# Edits to a minibinder against 2-oxo-4-hydroxy-4-carboxy-5-ureidoimidazoline decarboxylase

The target is 2-oxo-4-hydroxy-4-carboxy-5-ureidoimidazoline decarboxylase from *Comamonas odontotermitis*.

Target sequence: MTTTSTHPTPSLDELNTMAHGDFVAALGEVFEYAPWVAESAARQRPFAGIDALHAAMLAAVHASPREQAVRFLCGHPELSASAVRSGTLTSDSQQEQQSAGLGDLEKEQGERLATLNQTYRTRHGFPFIACVRHYTRMGLFAELASRTERDTEQEFAEALRQIGFISRLRLAQRVRMGSLQAA

Starting binder: GLSIEEKKKIFREIEKEMFKVFEEIMKIKESGKDRELYLKLLSGIVAGARFVAPKEKKELGDEREHLYE

Co-folded model of the target and the binder:
């Protein structure tokens, strides 16, 4: 079936009882190109709340071998004005970077961002990862420059911490709460 | 009080100046002359940049709220 279900945003109760394959289809994109995270969480159902669900997903990432975790990090797109303007990002990444105003950077700023990303990637062996909702545009540049200077083991832990923030926001978009969340 | 449009204009002007400061800090890094000063100035920019974040607590959890103060 090529259409969405009758309710494309399931409740937690629905997530706790649906078939394994449906669960993975619903949440498999929360972690970028890593449906194995949702597969692990599905086997730990039921969850008492969205935070417990998210914690189980994160536990799967933290329990994975270092090589798998690094490959997972390497699948994430960098912050890029040109990628936002060209639309080459996943839907979640496009929305996040566009909401941060990264497509509106001046040419020199976009070029600086690309150079900073390259330096970070060269030093640490994985892309710079940040929950853009936590920073101003200038803050993202400063974070990128600062985190380039950190020890790589410290940065690996920080990258996973940022994944936690990003995935929590993405998860909240995919789980229907019993009432309006914003107010 | 300032209107939303006035706040946005002020924020954009401040951001423009902050990018100028950031470029000066990058010149210090590129010179290679004082890495300790570079790291100190960069740390100051990072700390300052977090105080303008939005106040949507339900998406971030309580332990992350200080990033938006």
């Amino acid at each position: 079936m090529t259409t969405t279900s009758t309710h494309p945003t399931p409740s937690l109760d629905e997530l706790n009882t649906m078939a394994h394959g449906d669960f993975v289809a619903a949440l498999g994109e929360v972690f970028e190109y890593a449906p194995w995270v949702a597969e692990s969480a599905a086997r730990q159902r039921p969850f008492a709340g969205i935070d417990a669900l998210h914690a189980a997903m994160l536990a799967a990432v933290h329990a994975s071998p270092r090589e798998q975790a690094v490959r997972f990090l390497c699948g994430h797109p960098e912050l890029s004005a040109s990628a936002v303007r060209s639309g080459t990002l996943t839907s979640d990444s496009q929305q996040e970077q566009q909401s941060a105003g990264l497509g509106d950077l001046e040419k020199e700023q976009g070029e600086r961002l690309a150079t900073l990303n390259q330096t970070y990637r060269t030093r640490h062996g994985f892309p710079f990862i940040a929950c853009v909702r936590h920073y101003t545009r200038m803050g993202l540049f400063a974070e990128l420059a600062s985190r380039t200077e950190r020890d790589t083991e410290q940065e690996f832990a920080e990258a996973l911490r940022q994944i936690g923030f990003i995935s929590r926001l993405r998860l909240a978009q995919r789980v229907r709460m019993g009432s309006l969340q914003a107010a | 009080g300032l209107s939303i449009e006035e706040k946005k204009k002020i924020f954009r002007e401040i951001e423009k100046e902050m990018f100028k400061v950031f470029e000066e800090i990058m010149k210090i890094k590129e010179s290679g002359k004082d890495r300790e000063l570079y790291l100190k100035l960069l740390s100051g920019i990072v700390a300052g940049a977090r105080f303008v974040a939005p106040k949507e607590k339900k998406e971030l959890g309580d332990e992350r709220e200080h990033l938006y103060e």

All structures and changes in binding described here are computed, not measured.

## E15Q and F22K

In the binder's first helix, Glu15 forms a salt bridge with target Arg137, and Phe22 rests against target Arg112, Leu116, Met138, Phe141 and Ala145. The E15Q/F22K variant is predicted to be a far weaker binder than the starting design. It has no reliable pose. Losing an ion pair and putting charge into a largely nonpolar patch could both contribute.

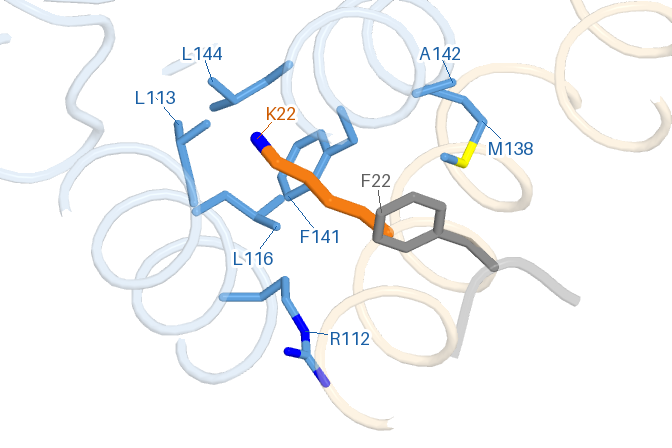
F22K overlaid on the earlier pose, with the old side chain gray, the new one orange, and target residues including Leu116, Met138 and Phe141 blue. In every panel, a dashed line is a polar contact in that particular model; only those that persist from model to model count as bonds in the text.

## F22I

F22I replaces the same ring with a branched aliphatic side chain. With it in place, the modelled binder underperforms the starting design. The pose shifts and Ile22 touches only target Met138, suggesting that hydrophobicity is insufficient without the ring's reach.

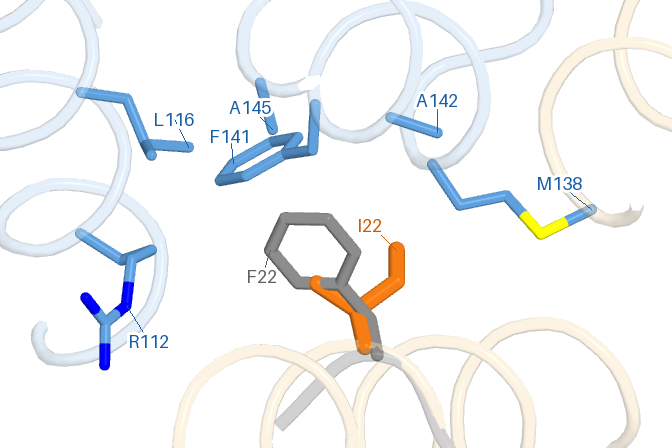
F22I beside target Arg112, Leu116, Met138 and Phe141.

## M26Y

One turn along, binder Met26 lies against target Arg112. With M26Y, the binder is expected to bind about as tightly. Tyr26 keeps that contact and adds target Leu116, to no evident benefit, so methionine stays.

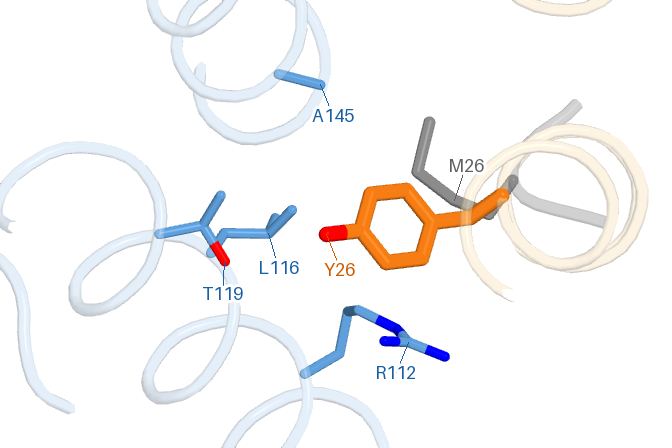
M26Y with target Arg112 and Leu116.

## V52I

Val52, in the binder's second helix, contacts target Thr136. Modelled in complex, the V52I variant is seemingly a stronger binder. The pose shifts and Ile52 only grazes Thr136, so the contacts do not explain the gain. This variant becomes the working design.

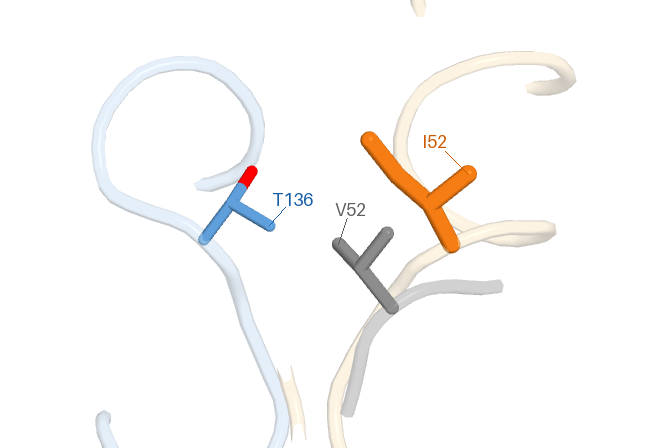
V52I near target Thr136.

## R35T and I45M

In the second helix, binder Arg35 pairs with target Glu149, while Ile45 now touches target Met138. R35T with I45M is expected to weaken binding greatly. Neither new residue holds a target contact, and in the shifted pose binder Phe22 loses Arg112 and Met138. Threonine cannot replace the salt bridge, but either edit could be responsible.

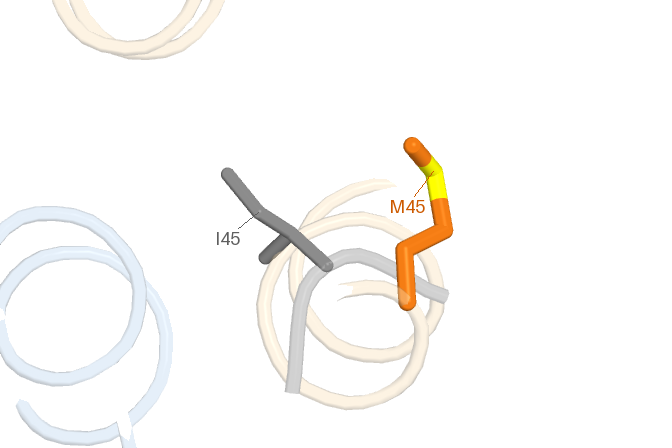
I45M, with the old binder overlaid on the new pose and no target residue near enough to draw.

## F22N

F22N puts a small amide where the binder's ring spans the target patch around Leu116 and Phe141. The variant is predicted to be a much weaker binder than the working design. No dependable pose emerges. As with lysine and isoleucine, the result suggests a need for a large nonpolar side chain here.

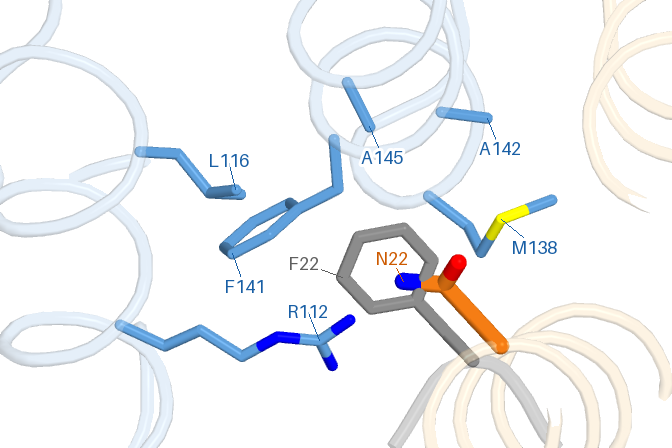
F22N among target Leu116, Met138, Phe141 and Ala145.

## L41K

Leu41, in the binder's second helix, makes no lasting contact with the target. With L41K in place, the binder is predicted to fall far short of the working design. Lys41 makes none either, yet the pose moves, breaking the salt bridges from binder Lys29 to target Glu149 and binder Glu30 to target Arg112. The leucine may support the binder's own helical packing.

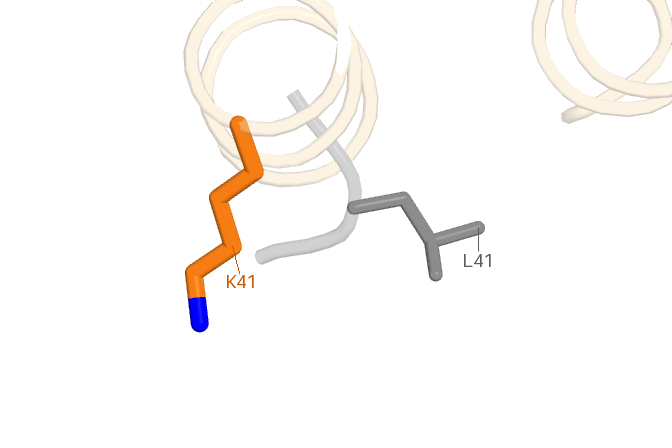
L41K, with the old binder overlaid on the new pose and no target residue within drawing range.

## L42Q and E63R

Binder Leu42 sits against target Ala145 and Ser146, whereas Glu63, in the third helix, has no steady partner on the target. With L42Q and E63R, the binder is expected to bind less tightly. In an altered pose, Gln42 hydrogen-bonds to the Ala145 backbone and touches Ser146, and Arg63 reaches target Phe165. These contacts may not repay the loss of leucine's nonpolar surface, though the edits cannot be separated.

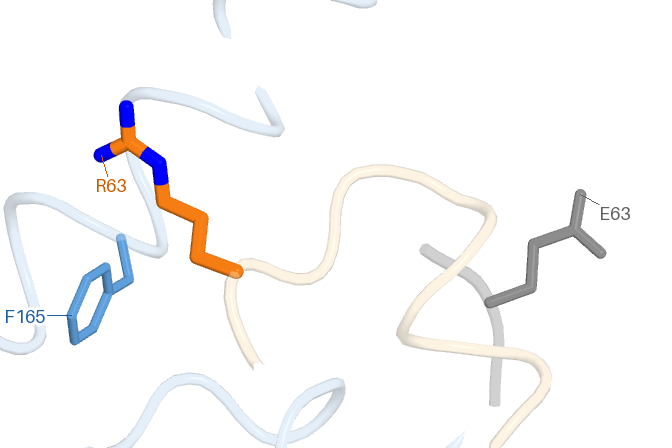
E63R and target Phe165, with the old binder overlaid on the new pose.

## V46A

Val46, in the binder's second helix, meets target Ala142. The modelled V46A variant appears to be a weaker binder. Ala46 still touches Ala142, but the pose shifts, perhaps because a lone methyl group fills the space between the helices poorly.

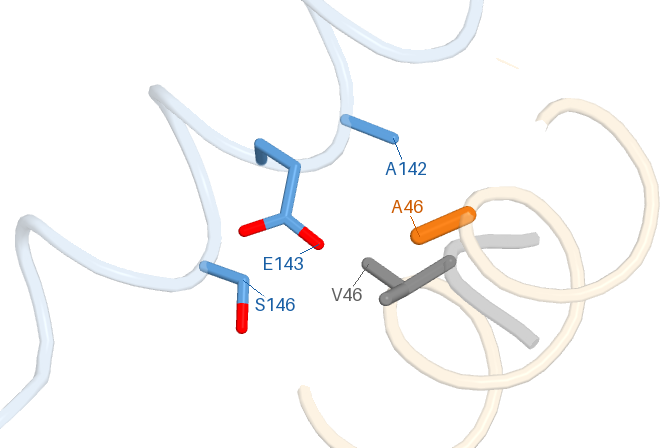
V46A facing target Ala142, Glu143 and Ser146.

## E23R and E30Q

Glu23 and Glu30, in the binder's first helix, both form salt bridges with target Arg112. E23R with E30Q is expected to weaken binding sharply. Arg23 brings a like charge against Arg112, Gln30 disengages, and binder Met26 loses Arg112 as the pose moves. Exchanging attraction for repulsion is the likely cause.

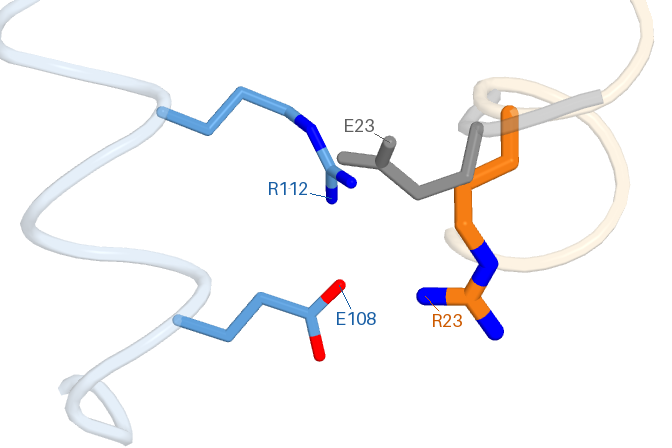
E23R near target Glu108 and Arg112.

## F19V and E23Q

Binder Phe19 contacts target Gln109, Met138 and Phe141, a turn away from Glu23 and its bridge to target Arg112. The F19V/E23Q variant is a weaker binder than the working design in the prediction. The pose changes, Val19 retains only Met138, and Gln23 finds no stable partner. Lost ring surface, lost charge or both could account for this.

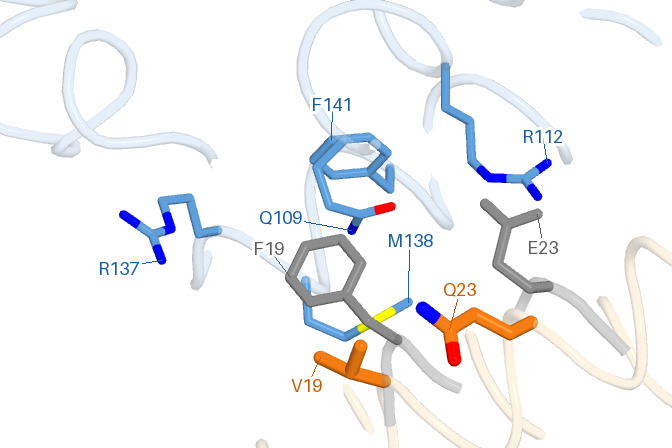
F19V and E23Q with target Gln109, Arg112, Met138 and Phe141.

## E30N and I45D

Binder Glu30 pairs with target Arg112, and Ile45 leans on target Met138. With E30N and I45D in place, the modelled binder badly underperforms the working design. Both contacts disappear in a displaced pose. Asparagine lacks the charge for a salt bridge, and aspartate probably suits the nonpolar surroundings of position 45 poorly.

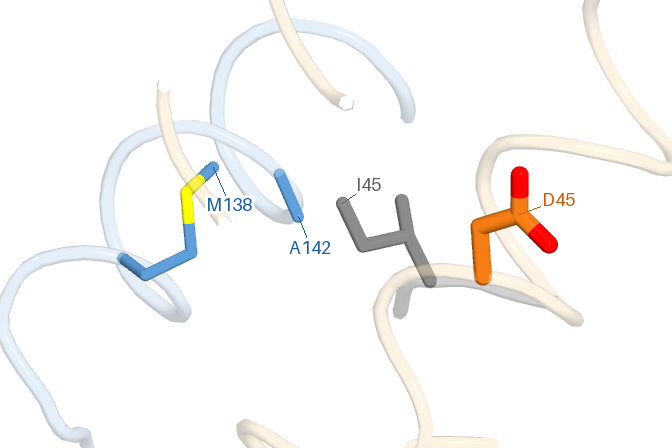
I45D near target Met138 and Ala142.

## I45L and E56M

In the binder's second helix, Ile45 touches target Met138, while Glu56 now only brushes target His134. With I45L and E56M, the binder is expected to bind much more tightly. Leu45 meets target Ala142, and Met56 lies against target Thr136. Binder Ala53 gains target Tyr135, and in the third helix Arg64 hydrogen-bonds to the target's Arg133 backbone while Glu65 reaches its Ser99. Better nonpolar fit may seat this end of the binder more closely. Both edits enter the working design.

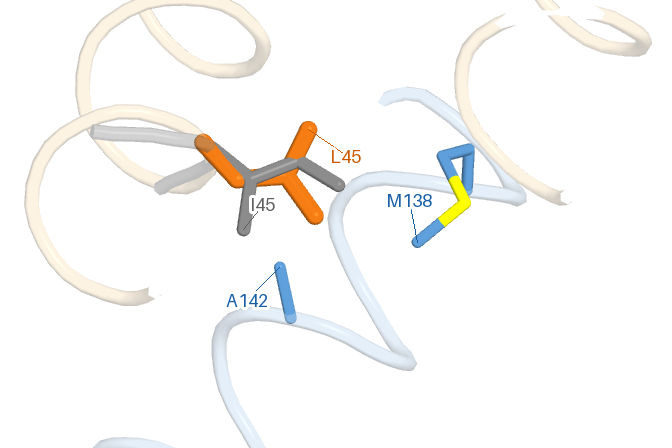
I45L beside target Met138 and Ala142.

## R35K

R35K changes the binder arginine that pairs with target Glu149. Modelled with the target, the variant is seemingly no different as a binder. Lys35 preserves the salt bridge, so either positive side chain appears to serve. Arginine stays.

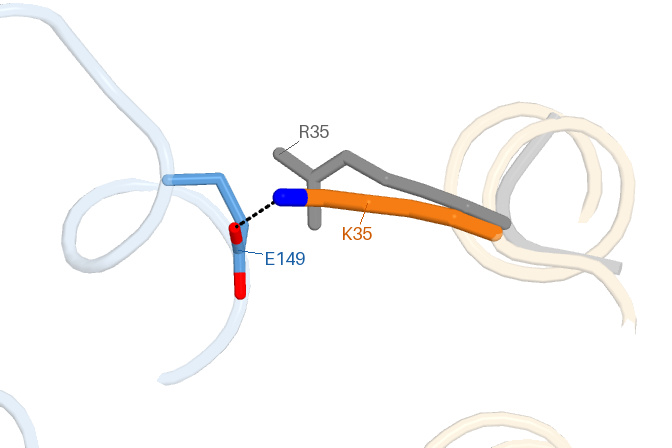
R35K opposite target Glu149.

## I52V and M56E

Binder Ile52 and Met56 both now contact target Thr136. Restoring the starting residues through I52V and M56E is expected to weaken binding substantially. Val52 scarcely reaches Thr136, Glu56 holds no contact, and the binder loses its contacts with target Tyr135, Ser99 and Gly101. Since Leu45 remains, it seems unable to sustain the improvement without the larger nonpolar pair at Thr136.

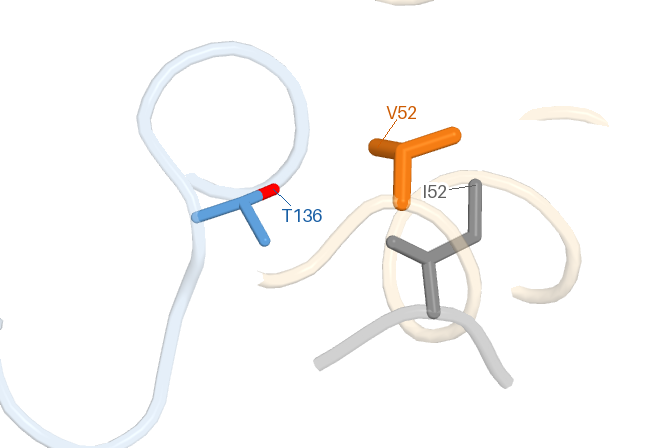
I52V and target Thr136, with the old binder overlaid on the new pose.

## A53Y

Ala53, in the binder's second helix, touches target Tyr135. The A53Y variant is predicted to bind much like the working design. Tyr53 extends along target Arg133 to Thr136 and hydrogen-bonds to the Arg133 backbone. However, binder Arg64 loses its bond to that backbone and Ile52 loses Thr136, so gains and losses may cancel. Alanine is retained.

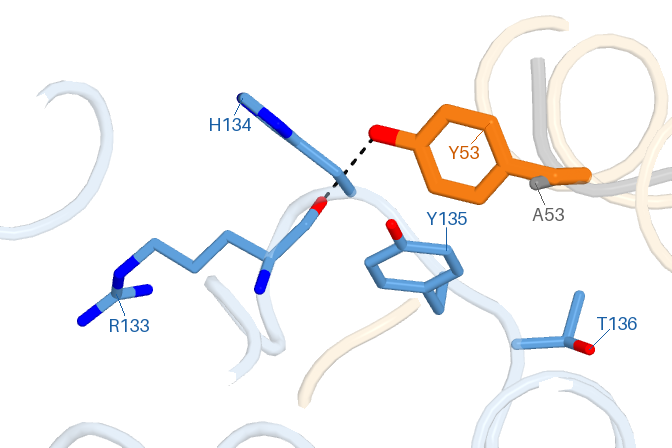
A53Y along target Arg133, His134, Tyr135 and Thr136.

## L42M

Binder Leu42 still rests on target Ala145 and Ser146. With L42M in place, the modelled binder roughly matches the working design. Met42 keeps these contacts and adds target Ala142, while binder Glu15 sits less closely against target Arg137. The site seems to accept either nonpolar side chain, and leucine stays.

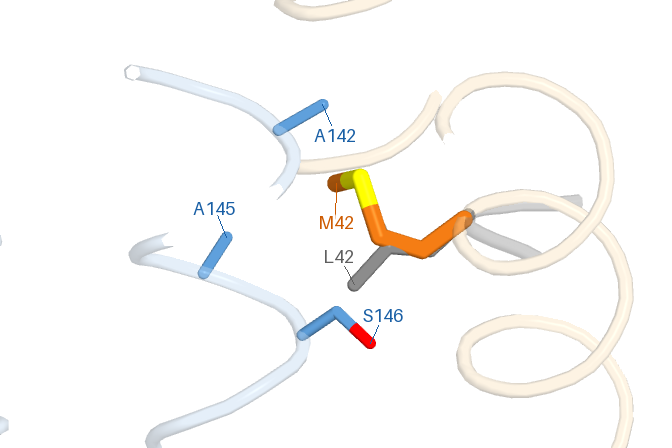
L42M against target Ala142, Ala145 and Ser146.

## M18L

Met18, in the binder's first helix, contacts target Met138. With M18L, the binder is expected to bind about as tightly. Leu18 makes the same contact, probably offering similar nonpolar surface, and the edit is not carried forward.

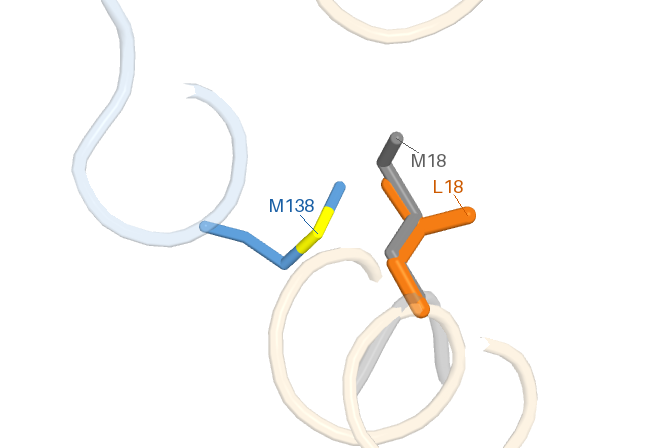
M18L next to target Met138.

## What the predictions favor

The best design carries I45L, V52I and E56M. It has a confidently modelled interface and is predicted to bind far more strongly than the starting design.

Final binder: GLSIEEKKKIFREIEKEMFKVFEEIMKIKESGKDRELYLKLLSGLVAGARFIAPKMKKELGDEREHLYE

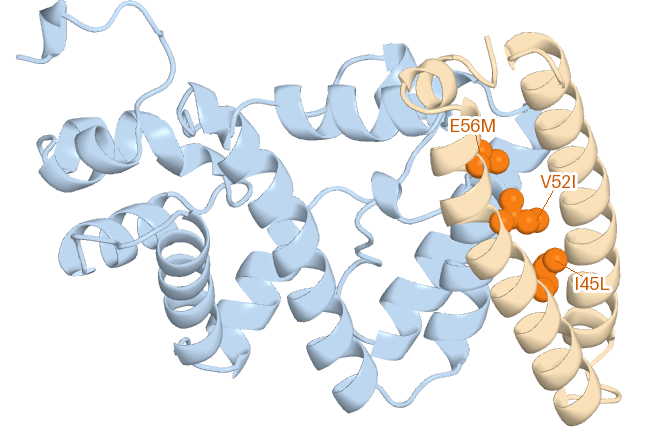
The final complex, with the target pale blue, the binder pale orange and side chains that differ from the start as orange spheres.

The predictions favor a nonpolar center on the binder. Phenylalanine at position 22 has the clearest support, covering target Leu116, Met138 and Phe141, with binder Phe19 alongside. Leucine or methionine serves at positions 18 and 42, and valine is preferred to alanine at 46. The most favorable combination puts Leu45 against target Ala142, and Ile52 and Met56 against target Thr136.

Around this center, the models favor complementary charge: binder glutamates at 23 and 30 for target Arg112, one at 15 for target Arg137, and arginine or lysine at 35 for target Glu149. These charges were removed only in paired edits, so their individual worth is uncertain.

The changes to avoid are smaller or polar side chains at binder position 22, charge at 41 and probably 45, and a positive residue facing target Arg112. Tyrosine at binder position 26 or 53 adds contacts but no predicted binding strength.